The target is a HIT domain-containing protein: MKDCVFCKIVTGKIPSYKVYEDNDFMGFLDIAPLNPGNVLLIPKTHYHWVYDAPNMGKYFEVARKIGIAAQKAVGAHSINFLTLGYEVPHAHIRIIPRFDNDGHTDGIRLSAVKKIAPDEMKKIAEHILKNIKSQMSKVKST

The starting minibinder, 63 residues long, is: QSALVDNSEVAGATEEELARLAREYLEAFGREFGLTEEEIEDSLDYYLEQFEALAEEARRLAQ

Predicted structure:
Amino acid sequence: MKDCVFCKIVTGKIPSYKVYEDNDFMGFLDIAPLNPGNVLLIPKTHYHWVYDAPNMGKYFEVARKIGIAAQKAVGAHSINFLTLGYEVPHAHIRIIPRFDNDGHTDGIRLSAVKKIAPDEMKKIAEHILKNIKSQMSKVKST
Amino acid sequence: QSALVDNSEVAGATEEELARLAREYLEAFGREFGLTEEEIEDSLDYYLEQFEALAEEARRLAQ
Repeated sequence: MKDCVFCKIVTGKIPSYKVYEDNDFMGFLDIAPLNPGNVLLIPKTHYHWVYDAPNMGKYFEVARKIGIAAQKAVGAHSINFLTLGYEVPHAHIRIIPRFDNDGHTDGIRLSAVKKIAPDEMKKIAEHILKNIKSQMSKVKST
Repeated sequence: QSALVDNSEVAGATEEELARLAREYLEAFGREFGLTEEEIEDSLDYYLEQFEALAEEARRLAQ
């Protein structure tokens, strides 16, 4: 398939703060985050649009699981989901924690990128991973 | 579980290779975020710092 930055992240050619992986999907922190805990959830196979990916229901179920984990990890009051694909044509769900006065107001401003130090990025990733594992354990026990 | 060790392919990367990766990432995302070429240049050190930290962790885990 054609080479892209998300395909390179999937193969490890570009490093990432990975917070989720299964057979179909990979989730990692956006290093150009719109807020702390902003995760990108992508299919490991290259599809252009989110709606081109097979198993669309599972895709959003995983997005929900990650979103709850990220919200808890960073103390956000809510989570937004956004999908685009004009500049990076590899399907991705942006999972965006929201805070009061975060620069986004009633919508997401793509230019309102935050800078977060690597030590804090690592801590956020570790908290999200821990929270996801906790959710998966509870589901198995039911 | 092994999320942090998945960066093993960049454990041996030079600073120049990591800078190239950081620029490639910024150029792919910069237009979607509305970044100018000057803003991309001004941000390069930040993204390089991110990739250097991930590579350093990968080297540490590989020992």

The binder's helix 2 lies against target V5, F6 and I9 and reaches a polar region around D30, E87 and R94. Helix 3 covers target P15, Y17, I31 and P118, while the opening loop runs beside target S16 and K18.

All structures here are predicted, and effects on binding are judged from their computed interfaces, not measured. Each design makes swaps in the template, the best binder so far. Swapped residues are always the binder's, and their contact partners the target's.

Problem: What follows from V to Y at position 10, E to Q at 49 and E to D at 57? V10 touches target P15, E49 touches P118, and E57 forms a salt bridge with K122.

Solution: The design is inferior by the score, with no reliable placement. Crowding by tyrosine or aspartate's shorter reach may be responsible.

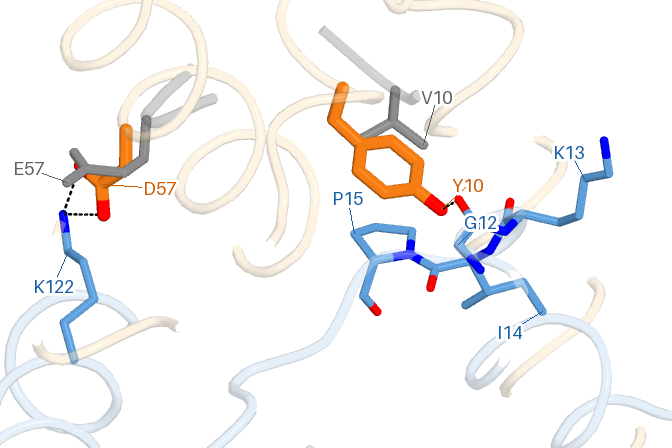
V to Y at 10 and E to D at 57 near target P15 and K122, with old side chains gray, new ones orange and target residues blue. Each close-up shows one of several predicted models, with close polar atoms joined by dashes; only those that persist from model to model count as bonds in the text.

Problem: How does V to P at position 10 fare with E to Q at 49? The originals touch target P15 and P118, respectively.

Solution: Binding is less likely, by the model. P10 still meets P15, but Q49 only grazes P118. Proline may also strain helix 1.

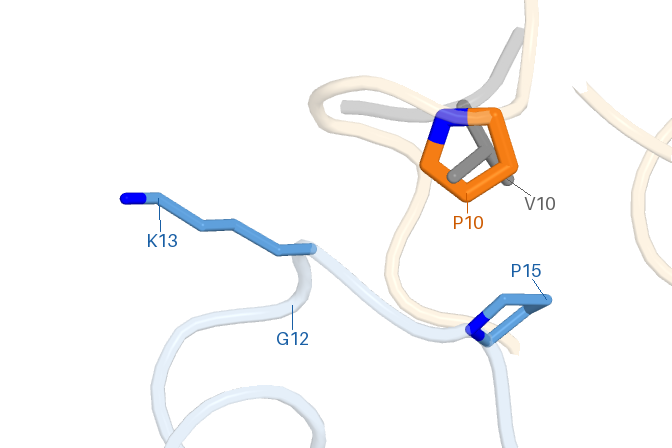
V to P at 10, near target G12, K13 and P15.

Problem: What about L to E at position 21 and Y to Q at 25? L21 skims target K13 through P15; Y25 rests on I9 and I31 and hydrogen-bonds to D30.

Solution: The pair is computed to be very unfavorable, and the pose is uncertain. Polar replacements probably cover this greasy patch poorly.

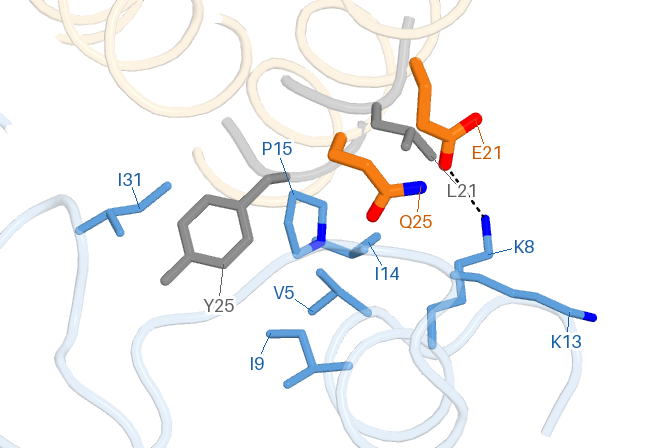
Y to Q at 25 and L to E at 21, near target I9, I14 and I31.

Problem: What comes of Q to L at position 1, E to D at 9 and Q to R at 50? Q1 and E9 only brush the target; Q50 contacts I31 and P118 and hydrogen-bonds to Y17 and the I116 backbone.

Solution: This design is far inferior by the score, and no dependable complex emerges. Arginine may be too long for glutamine's niche.

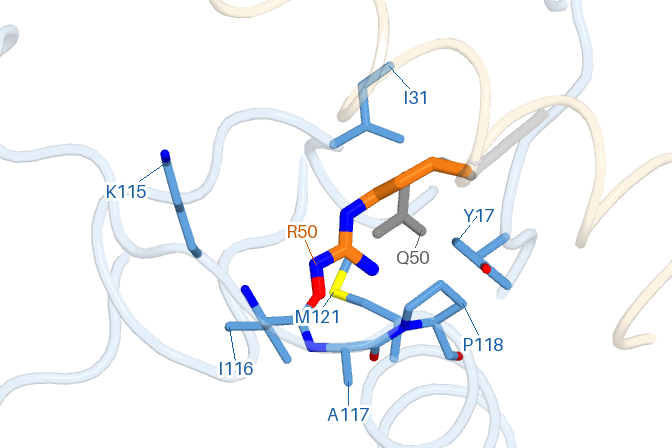
Q to R at 50, near target Y17, I116 and P118.

Problem: How do E to Q at position 24 and Y to F at 46 compare? E24 pairs with target K8, and Y46 hydrogen-bonds to the I31 and I116 backbones.

Solution: The model makes binding less likely and leaves the placement unsettled. Losing the charge, the hydroxyl or both plausibly removes polar anchors.

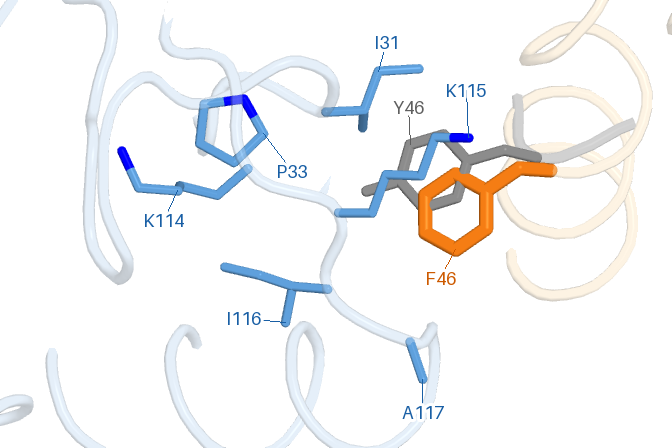
Y to F at 46, near target I31 and I116.

Problem: What happens with D to G at position 6, Q to H at 50 and L to F at 54? D6 pairs with target K18, Q50 bonds to Y17 and I116, and L54 covers P15 through Y17.

Solution: By the score it is about level, so the template stays. H50 keeps both hydrogen bonds and reaches M121, and F54 adds I31. Losing the K18 salt bridge and hydrogen bonds elsewhere may offset these gains.

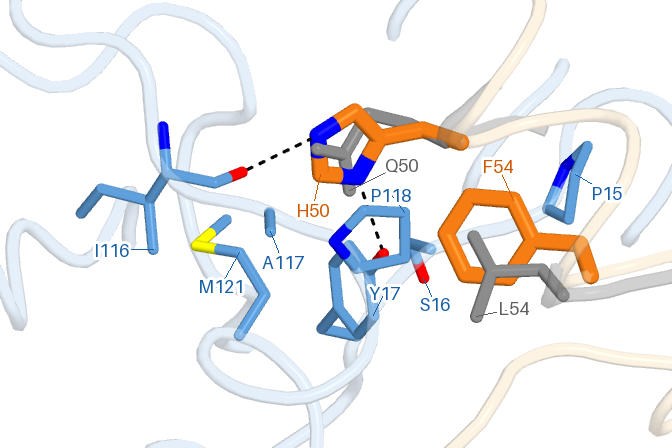
Q to H at 50 and L to F at 54, near target P15, Y17 and M121.

Problem: What do Y to W at position 46 and F to P at 51 do? Y46 bonds to the target backbone, and F51 lies on I14, P15 and I31.

Solution: They are computed to be strongly unfavorable, with no trustworthy pose. Proline probably disrupts helix 3, and tryptophan may not fit.

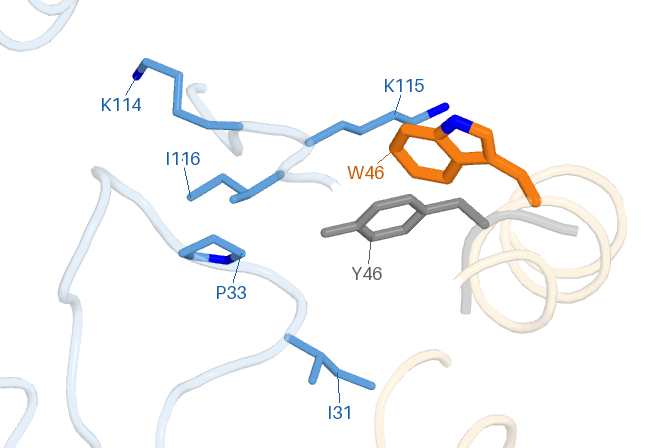
Y to W at 46, overlaid on the template's pose near target I31 and I116.

Problem: What follows D to P at position 6, L to A at 21 and L to E at 54? D6 pairs with target K18, L21 grazes I14, and L54 covers P15 through Y17.

Solution: The design is much less likely to bind, by the model, which cannot place it securely. Burying a charge at 54 is one plausible cost.

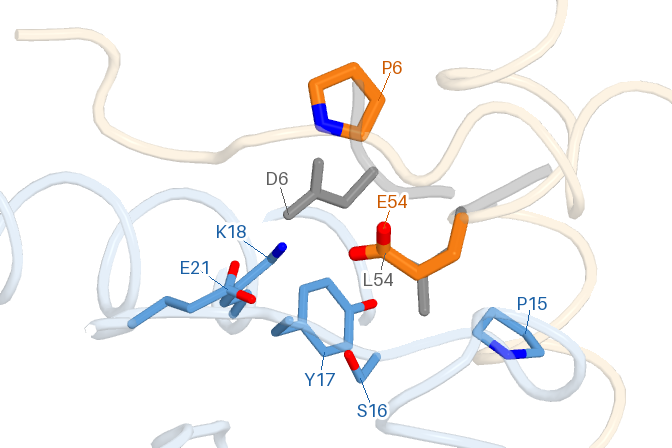
L to E at 54 and D to P at 6, near target Y17 and K18.

Problem: How about Y to R at position 25 and F to L at 33? Y25 rests on target I9 and I31; F33 contacts A32, R94, L110 and V113.

Solution: The result is inferior by the score, and its pose is doubtful. Lost aromatic packing at 25 may contribute.

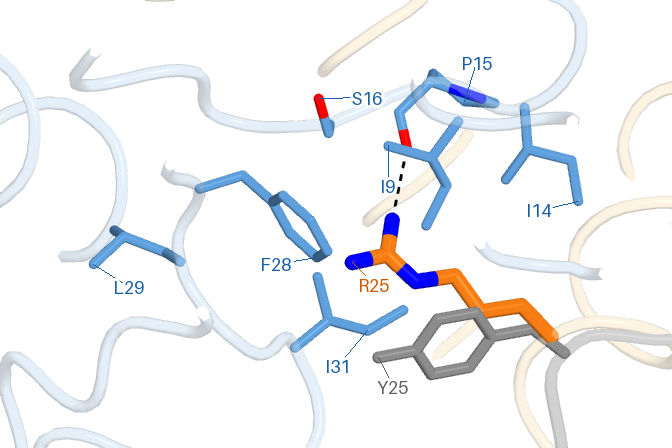
Y to R at 25, near target I9 and I31.

Problem: What results from E to D at position 9 and L to F at 21? Both originals skim the target loop spanning T11 to P15.

Solution: The swaps are computed to be unfavorable. F21 settles against K13, I14 and P15, but contacts with target V5, V88 and I31 are lost elsewhere. The larger ring may nudge the helices aside.

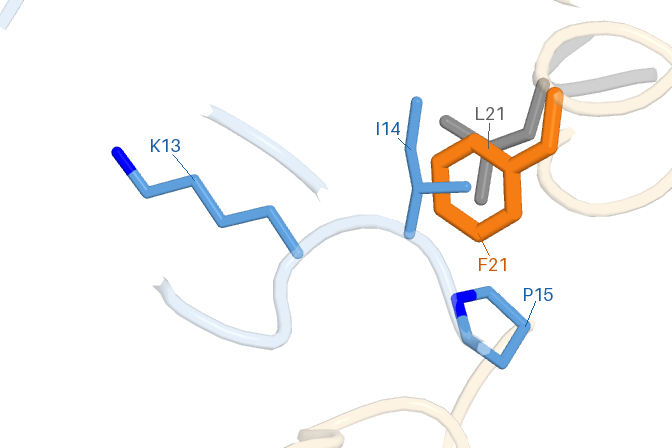
L to F at 21, near target K13, I14 and P15.

Problem: How do F to I at position 33 and L to K at 54 fare? F33 sits among target A32, R94, L110 and V113, and L54 covers P15 through Y17.

Solution: Binding becomes far less likely, by the model, with no convincing arrangement. Isoleucine may fit poorly, and position 54 again receives a charge on a largely nonpolar surface.

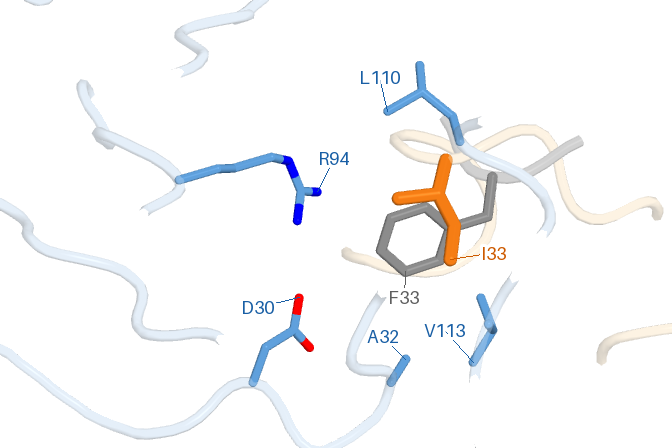
F to I at 33, near target A32, L110 and V113.

Problem: What about F to K at position 33 and L to F at 54? Again, F33 touches target A32, R94, L110 and V113, and L54 covers P15 through Y17.

Solution: This design is superior by the score and becomes the template. K33 forms a salt bridge with D30, bonds to the A32 backbone and still touches L110 and V113, despite nearby positive R94. F54 adds I31. Lysine seems to supply both packing and charge pairing, though either swap could drive the gain.

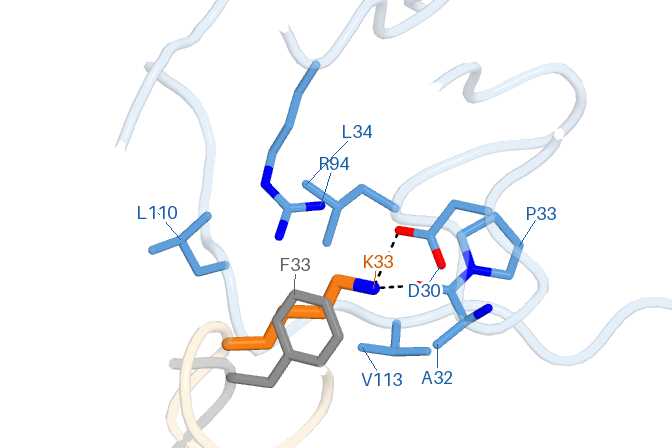
F to K at 33, near target D30, A32 and R94.

Problem: What comes of Y to H at position 25 and L to E at 35? Y25 contacts target I9, D30 and I31, and L35 touches S111.

Solution: The pair is computed to be highly unfavorable, leaving the pose unresolved. Histidine may be too small and polar to cover the isoleucines.

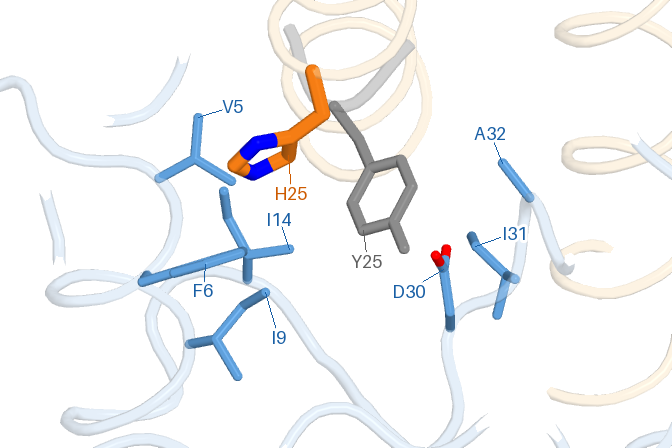
Y to H at 25, overlaid on the template's pose near target I9, D30 and I31.

Problem: What follows V to L at position 5, K to Y at 33 and E to I at 49? Binder V5 shares a backbone hydrogen bond with target S16, K33 pairs with D30, and E49 brushes P118.

Solution: By the model, the design is less likely to bind. I49 rests on P118, but L5 only grazes S16, and Y33 offers D30 a hydrogen bond without a charge. Either loss could explain the decline.

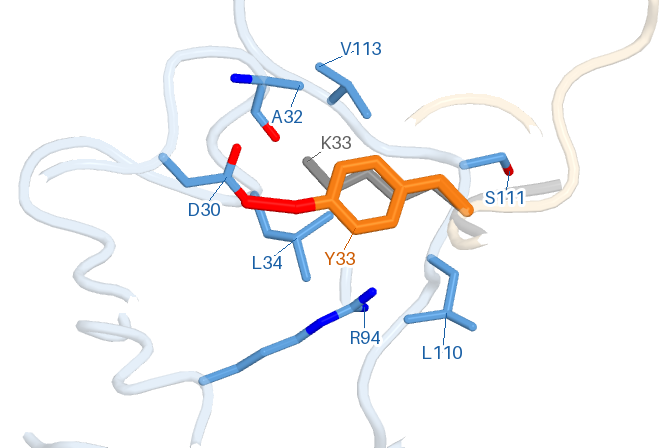
K to Y at 33, near target D30 and R94.

Problem: How do L to M at position 21, F to L at 29 and E to Q at 49 compare? L21 and E49 touch the target lightly, while F29 covers target V5, F6 and L40.

Solution: The design is inferior by the score. The binder shifts, bringing M21 to V113 and L29 to P15 through Y17. Lost hydrogen bonds to D30 and H92 may matter.

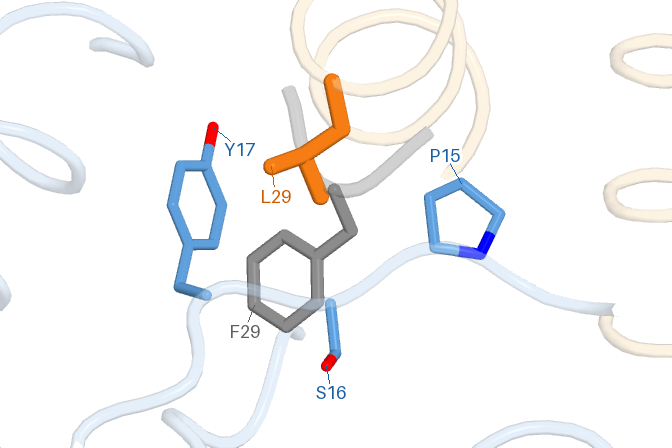
F to L at 29, with the template overlaid on the new pose near target P15, S16 and Y17.

Problem: What happens with A to P at position 3, L to I at 4 and Q to H at 50? A3 contacts target Y17, K18 and A125, L4 touches Y17, and Q50 meets I31 and P118.

Solution: The swaps are computed to be favorable and are carried forward. P3 only grazes K18, but I4 takes over the backbone bond there. H50 bonds to Y17 and the I116 backbone and reaches M121. Its ring probably combines packing with polar contact, though its share is not isolated.

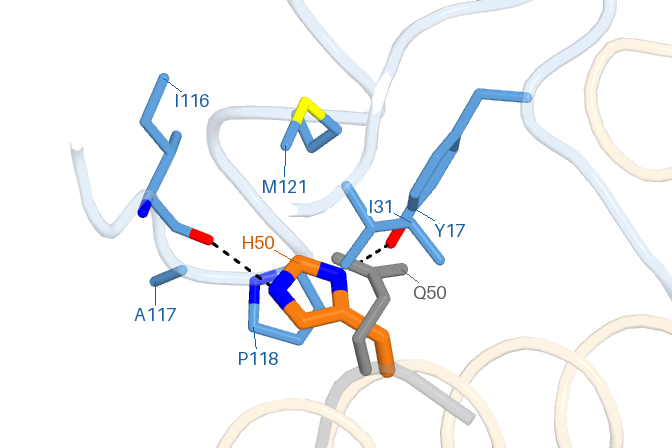
Q to H at 50, near target Y17, I116 and M121.

Problem: What results from D to G at position 6, F to D at 29 and L to K at 35? D6 pairs with target K18 near negative E21, F29 covers a hydrophobic patch including F6 and L40, and L35 touches S111.

Solution: The design is far more likely to bind, by the model, and becomes the template. G6 and K35 make only glancing contact, and D29 sits near like-charged D30, so these contacts do not explain the gain. Glycine may let the loop settle, as binder V5 and N7 gain backbone-to-backbone bonds with target S16 and G12.

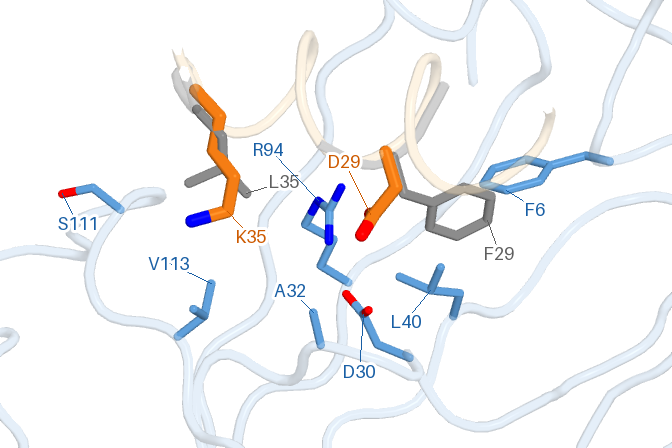
F to D at 29 and L to K at 35, near target F6, D30 and V113.

Problem: What about R to E at position 20, L to M at 21 and T to S at 36? L21 brushes target K13 and I14; the others have no consistent partner.

Solution: The result is far inferior by the score. The binder sits differently, with M21 against I116 and A117. Both designs carrying M21 move, hinting that this position helps set the orientation.

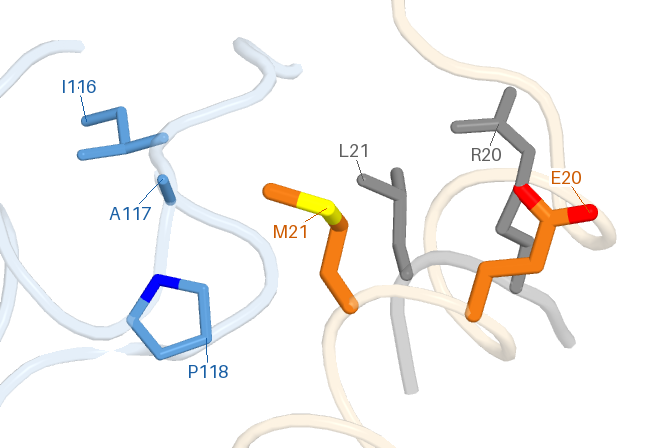
L to M at 21 and R to E at 20, with the template overlaid on the new pose near target I116 and A117.

The best design has a confidently predicted interface and is far superior to the start by the score. It carries P3, I4, G6, D29, K33, K35, H50 and F54: QSPIVGNSEVAGATEEELARLAREYLEADGREKGKTEEEIEDSLDYYLEHFEAFAEEARRLAQ

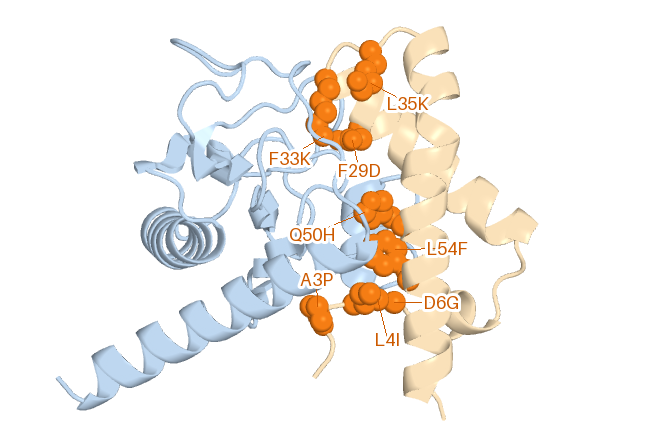
The final complex, with the target pale blue, the binder pale orange and side chains that differ from the start as orange spheres.

The predictions favor aromatic cover for target I9, P15 and I31, supplied by binder Y25, Y47, F51 and F54. Around it they favor polar anchors: Y46 and H50 bonding to the target backbone, K33 facing target D30, and glutamates at 24, 32 and 57 facing target K8, R94 and K122. The opening loop contributes backbone hydrogen bonds, and position 29 need not stay hydrophobic.

Because every design combines swaps, lessons about single positions remain inferences. With that caution, the predictions argue against replacing Y25, Y46 or even the lightly touching L21, and against a charge at 54, arginine at 50, or proline at helical positions 10 and 51.